# Nanobody design against an Acinetobacter DUF2147 domain-containing protein

Target: MFLKWILLLALNSTMYQMAFAQDMNDLSGLWKVIDDKSGFTLVKIKITKQDRNSYNGNIVEAFNPPNAPAKNLSGLTGFQLLTGLQQNLNNPKSFSKGKVIDPAINQLYEVNGKLNTKGTVLILRSNSDEEKAGRKLSWIRMK

Starting nanobody (both chains numbered sequentially, with no antibody scheme): DVQLVESGGGLVQPGGSLRLSCAASESIAGLRSLAWYRQGPGEQRELVAVIFRDGFTSYADSVKGRFTISRDNAKNMVYLLMSNLRPEDTAVYYCNRLMYGPWGQGTQVTVSS

This is the structural model for those sequences.
Amino acid sequence: MFLKWILLLALNSTMYQMAFAQDMNDLSGLWKVIDDKSGFTLVKIKITKQDRNSYNGNIVEAFNPPNAPAKNLSGLTGFQLLTGLQQNLNNPKSFSKGKVIDPAINQLYEVNGKLNTKGTVLILRSNSDEEKAGRKLSWIRMK
Amino acid sequence: DVQLVESGGGLVQPGGSLRLSCAASESIAGLRSLAWYRQGPGEQRELVAVIFRDGFTSYADSVKGRFTISRDNAKNMVYLLMSNLRPEDTAVYYCNRLMYGPWGQGTQVTVSS
């Protein structure tokens, strides 16, 4: 009699724990945008999940790289840098159709994304048909 | 060297509409991005909207679905169409290139009943 109730409680607790487990494939949270060539942090962004499996990212803080002409960073807090990055439901570490503004050169790219196994590094690559160089942006999840 | 002059501000009631204009002294066709910023009373300046050379636009969350940025390269004009205006949209509005200084004088928008 008591074993059946203990098993039921254990199963319910496991199901609640599984329901509350952090989804490492969920991009929501605070991230650093890194320039791959210099390693310099260009912006800190907050990624938020929208109504579907899409994500937007908004600037929290922006930085001028050392040894480059200073840019006017006034007014950028809250601006949407990443728009509409779509998670692939069948491959949840793969993302597509995002648009990103590269803060180093103020240029728009359509990007695909790949998330590492731990969910801490997001690599965004340009998928422009006219640009074959493949612009790469490395985004690092912050604690 | 490109000078940008804002105009079209004024007093408008809540729920109203207004179109801001930004006239450029030179061709804007080669400029990668053009933007509208605003600064409300006692507030820091805020980027509101940006338009890129290819026509892609991005907006602050506070104005999405209500504001529309556009550019007319033939007329060297940038516009901000503001709809369903709210008192919190009251600000001086500035046109500039994204992340570029210096600032123009701006145009005042006041939303009040």

All structures and binding changes here are computed predictions, not laboratory measurements.

## CDR2 and CDR3 contacts

The paired mutations Phe56Ile + Gly101Tyr in the binder are predicted to weaken binding greatly. In the starting design, Phe56 of CDR2 rests against target Lys99 and Leu108, while Gly101 of CDR3 only grazes target Asn72. The mutant has no reliable placement, so the lost ring and the added bulk are both possible causes.

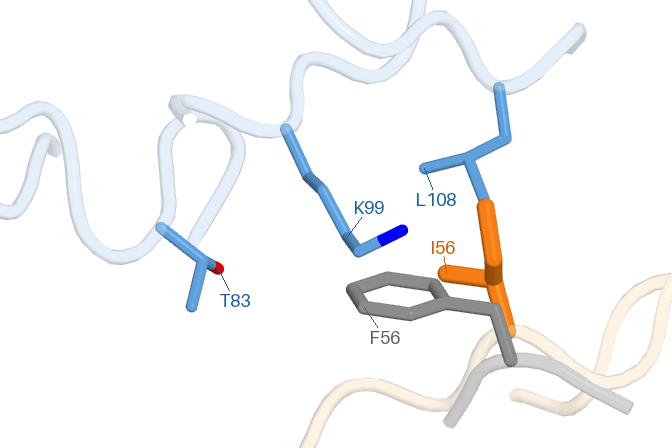
Overlay of Phe56Ile near target Thr83, Lys99 and Leu108, with the old side chain gray, the new one orange and target residues blue. These views use one predicted model apiece and draw its polar contacts as dashes; the description keeps to bonds found in a majority of the models.

When introduced into the starting binder, Val50Pro + Ser58Lys severely impairs predicted binding. Both original CDR2 residues lie against target Phe79, and Ser58 also hydrogen-bonds to the backbone of target Gln80. Proline may distort the strand and lysine may crowd the site, but no dependable pose emerges to check this.

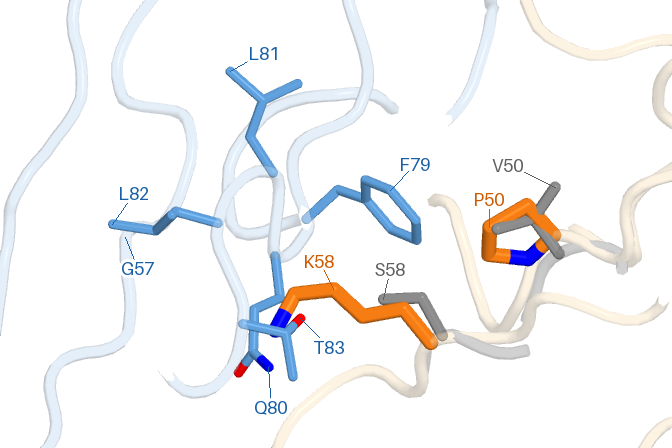
Overlay of Val50Pro + Ser58Lys near target Phe79, Gln80 and Thr83.

The call for Phe56Gln + Met99His is that predicted binding is far down. Besides the ring at 56, the binder gives up a flexible CDR3 methionine that touches target Lys71 and Leu76 and pairs its backbone with target Asn72. More polar replacements plausibly suit these nonpolar contacts poorly, though the mutant's position is uncertain.

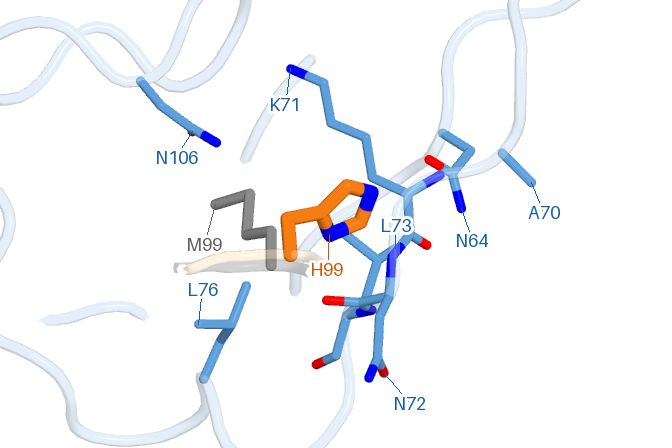
Overlay of Met99His near target Lys71, Asn72 and Leu76.

The CDR2 and CDR3 mutations Asp54Gly + Leu98Glu are predicted to strengthen binding, and this mutant becomes the incumbent. Asp54 only brushes target Leu108, and glycine makes no lasting contact. Leu98 has side-chain contact and a backbone hydrogen bond with target Asn106, which glutamate hardly reaches.

Elsewhere, binder Met99 and Tyr100 lose their hydrogen bonds to target Asn72, and Met99 leaves target Lys71. Binder Arg32 gains a hydrogen bond to target Gln107, and framework Glu46 and Leu47 meet target Gly75 and Leu76, respectively. The benefit may come from this reseating, and neither mutation can be credited alone.

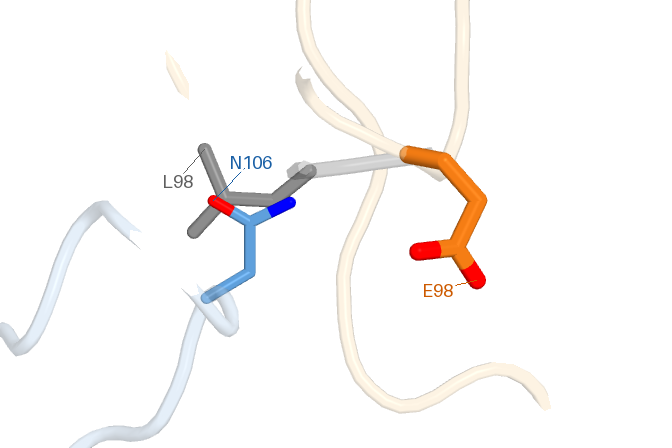
Overlay of Leu98Glu beside target Asn106.

## The CDR2 aromatics

Introducing Phe52Leu + Phe56Gly sharply lowers predicted binding relative to the incumbent. Binder Phe52 covers target Ile101, Asn106, Gln107 and Leu108, and Phe56 covers target Thr83, Lys99, Ile101 and Leu108. Removing both rings probably exposes much of this strand surface, and the mutant cannot be placed with confidence.

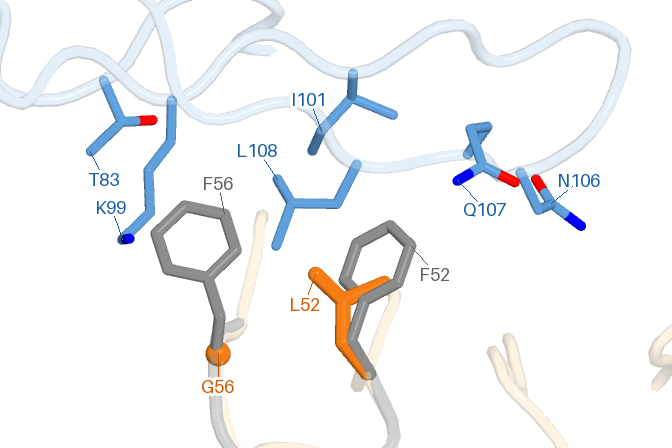
Overlay of Phe52Leu + Phe56Gly near target Thr83, Lys99, Ile101 and Leu108.

For Phe56Tyr alone, predicted binding is down. Tyrosine keeps the same four target neighbours and adds a hydrogen bond to target Thr83, while framework Asp61 loses contact with target Gly78. The new bond may not repay the cost of taking a hydroxyl out of water, which would favor a purely nonpolar ring here.

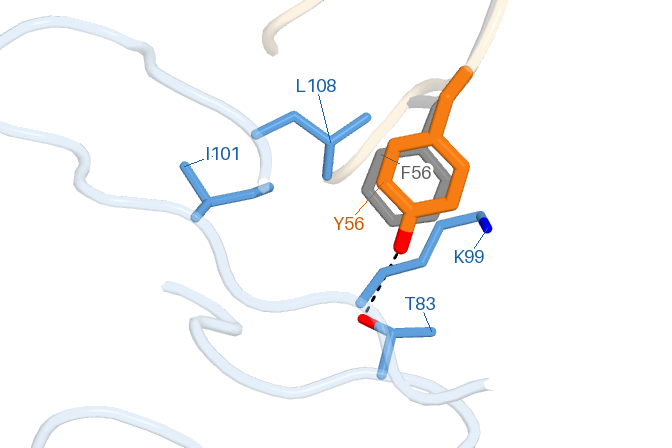
Phe56Tyr among target Thr83, Lys99, Ile101 and Leu108.

The CDR1 and CDR2 mutations Gly30Arg + Phe52Ala strengthen predicted binding, and both are carried forward. Position 30 has no stable target contact before or after. Alanine at 52 keeps only target Leu108 of the ring's partners, but binder Ser33 now reaches target Asn106, perhaps because there is more room. The ring at 52 is thus dispensable in this pairing, although the gain cannot be assigned to either mutation.

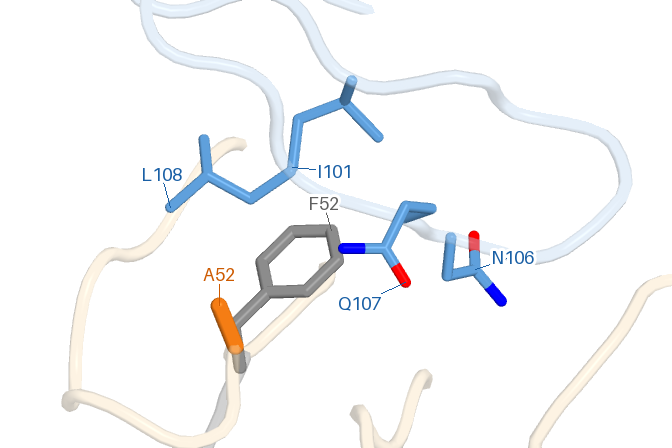
Phe52Ala near target Ile101, Asn106, Gln107 and Leu108.

## The target's Phe79–Gln80 loop and neighbouring strands

When introduced into the new incumbent, Tyr59Glu greatly impairs predicted binding, leaving no trustworthy pose. This CDR2 residue hydrogen-bonds to target Gln80 backbone to backbone, which glutamate could also do, so the contacts do not explain the loss. The ring may help hold the binder's own backbone in position.

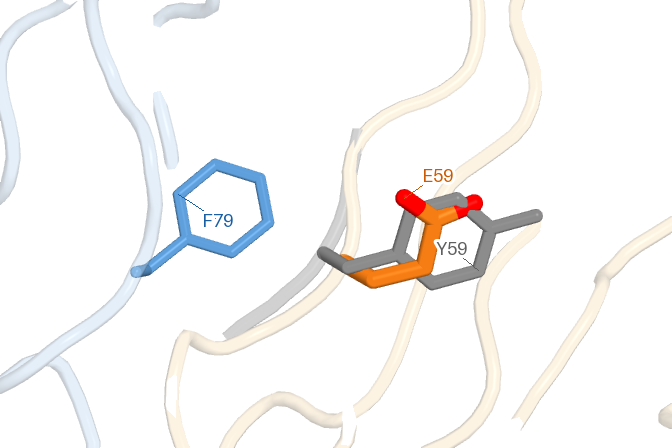
Overlay of Tyr59Glu near target Phe79.

With Arg32Glu + Phe56Leu, predicted binding is far down. Arg32 of CDR1 lies along target Gln107 and hydrogen-bonds to it, and glutamate is shorter and opposite in charge. Leucine keeps position 56 hydrophobic but lacks the flat face that spans target Thr83, Lys99, Ile101 and Leu108. Either could matter, and the mutant's placement is unresolved.

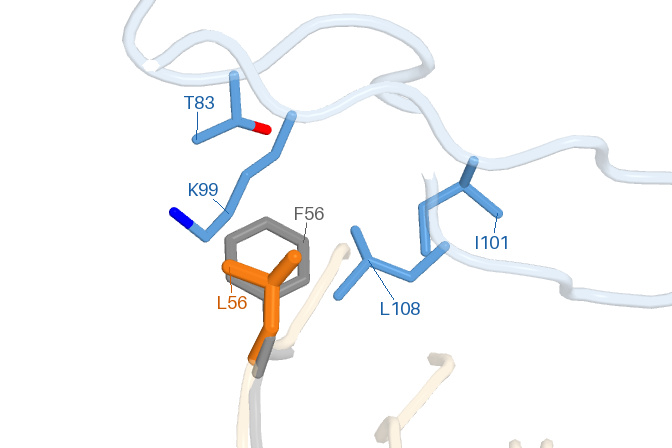
Overlay of Phe56Leu near target Thr83, Lys99, Ile101 and Leu108.

The CDR2 and CDR3 pair Ser58His + Met99Leu is predicted to weaken binding severely. Histidine may be too bulky for serine's spot beside target Phe79 and Gln80. Met99 by now touches target Leu76 and Ala104 and pairs its backbone with the latter, a fit that branched leucine may not reproduce. Without a credible pose, both ideas remain conjecture.

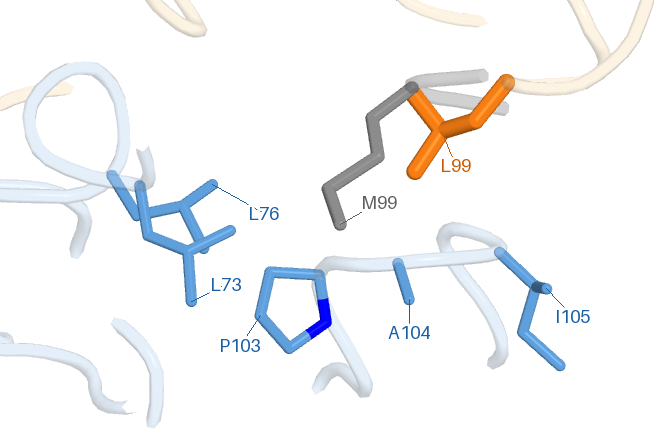
Overlay of Met99Leu near target Leu73, Leu76 and Ala104.

Introducing Val50His + Ser58Val also causes a large drop in predicted binding, with no settled pose. Binder Val50 nestles among target Phe79, Ile101 and Asn106, a largely hydrophobic spot where a polar ring probably fits badly. Valine at 58 lacks the hydroxyl that lets serine bond to the backbone of target Gln80.

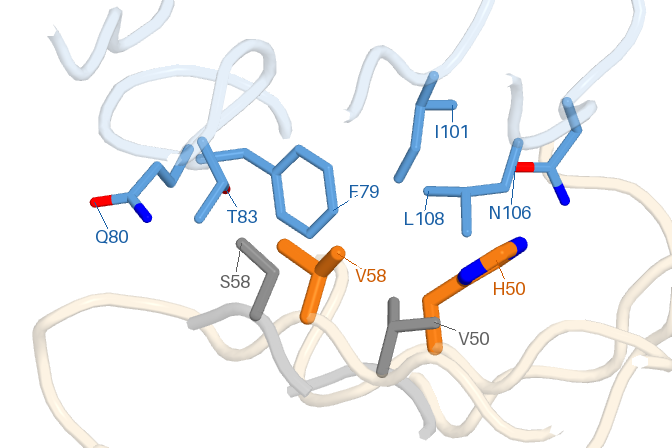
Val50His + Ser58Val near target Phe79, Gln80, Ile101 and Asn106.

## CDR3 and the target's Ala104–Asn106 turn

The call for Glu98Ser is that predicted binding is up, making this mutant the incumbent. Glutamate leans on target Ile105, whereas serine only skims target Ala104, Ile105 and Asn106, and binder Met99 loses target Leu76. Added contact does not explain the gain. A small neutral side chain may simply be easier to accommodate than a charge beside isoleucine.

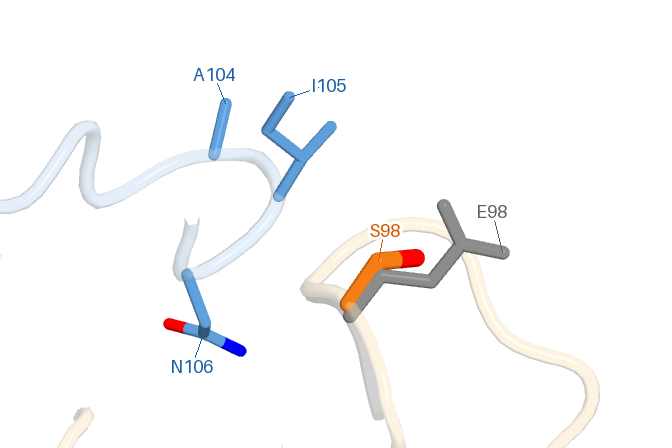
Glu98Ser beside target Ala104, Ile105 and Asn106.

The adjacent CDR3 mutations Ser98Gly + Met99Ile greatly weaken predicted binding. Glycine, like serine, makes only glancing contact. Isoleucine keeps methionine's contact and backbone bond with target Ala104 but loses its reach to target Leu73. Framework Glu46 and Asp61 also slip away from target Gly75 and Gly78, suggesting a looser fit overall.

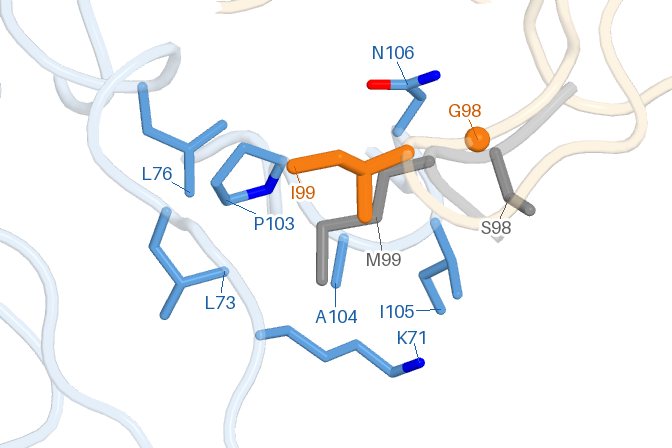
Ser98Gly + Met99Ile near target Leu73, Ala104 and Asn106.

When introduced into the incumbent, Ser33Ala + Ala52Ser strongly impairs predicted binding. Position 33 still touches target Asn106 but loses its hydrogen bond to that residue's backbone. Serine at 52 stays against target Leu108 and gains a hydrogen bond to target Glu130, while binder Asp61 loses target Gly78. The new bond may be a poor exchange for the old, but the two mutations are not separated.

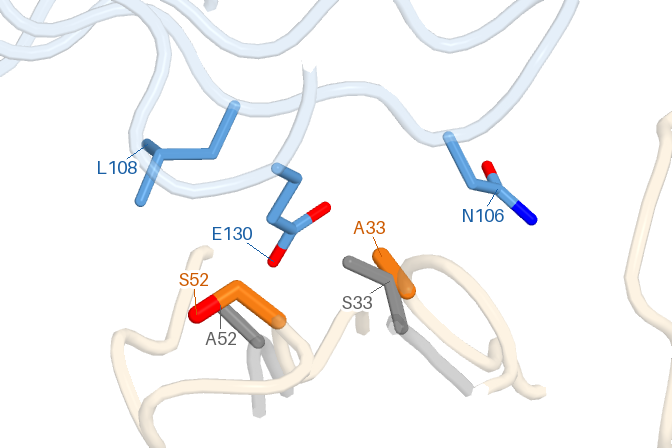
Ser33Ala + Ala52Ser near target Asn106, Leu108 and Glu130.

For Ser58Pro + Tyr100Trp, predicted binding is down. Proline keeps target Phe79 and adds Ile101, but gives up the hydrogen bond to target Gln80. Tryptophan extends tyrosine's contact with target Ala104 to Lys71. Binder Arg53 gains target Leu108 and a salt bridge with Glu110, and binder Ser98 bonds to the backbone of target Ala104, while binder Arg32 loses its bond to target Gln107. The lost hydrogen bonds may outweigh these additions.

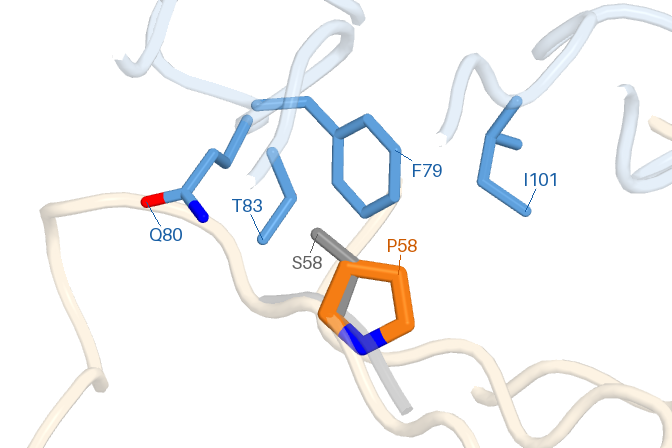
Ser58Pro near target Phe79, Gln80 and Ile101.

The single CDR3 mutation Ser98Gly is predicted to weaken binding greatly. Both residues make only faint contact with target Ala104, Ile105 and Asn106, so the contacts offer no explanation. Glycine may leave the loop too flexible. It could also account for the result of Ser98Gly + Met99Ile, which leaves the effect of isoleucine open.

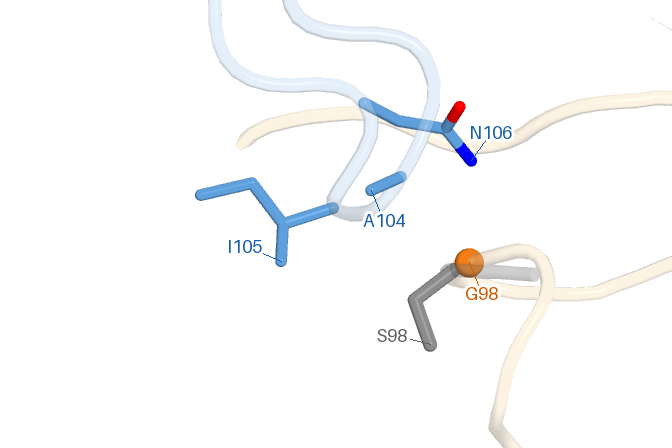
Ser98Gly beside target Ala104, Ile105 and Asn106.

## What the target wants

The best design overall is the Glu98Ser mutant, which differs from the start by Gly30Arg + Phe52Ala + Asp54Gly + Leu98Ser. Its predicted binding is far stronger than the start's, and its modelled interface is confident.

Its sequence: DVQLVESGGGLVQPGGSLRLSCAASESIARLRSLAWYRQGPGEQRELVAVIARGGFTSYADSVKGRFTISRDNAKNMVYLLMSNLRPEDTAVYYCNRSMYGPWGQGTQVTVSS

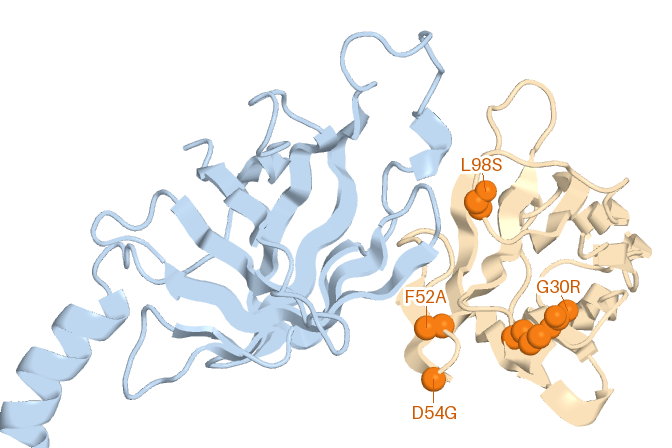
The final complex, with the target pale blue, the binder pale orange and side chains that differ from the start as orange spheres.

The predictions favor nonpolar cover for the target's exposed hydrophobic residues. Binder Phe56 spans target Thr83, Lys99, Ile101 and Leu108, and even tyrosine does worse there. Compact Val50 and framework Leu47 meet target Phe79, while unbranched Met99 reaches target Leu73 and Ala104. Alanine suffices at binder position 52.

They also favor keeping the surrounding hydrogen bonds. Binder Ser58, Tyr59 and Lys64 hold target Gln80, binder Ser33, Tyr37 and Arg97 hold target Asn106, and binder Arg32 holds target Gln107. Framework Leu47 and Asp61 pair with the backbone at target Gly75 and Gly78. Binder position 98 does best with small, neutral serine.

The clearest things to avoid, on these predictions, are glycine at binder position 98, glutamate at 59 and tyrosine at 56. Replacing Arg32, Ser33, Val50, Ser58 or Met99 also looks risky, though each is tested only alongside another mutation. An extra hydrogen bond or salt bridge is no guarantee of better predicted binding when existing contacts are lost.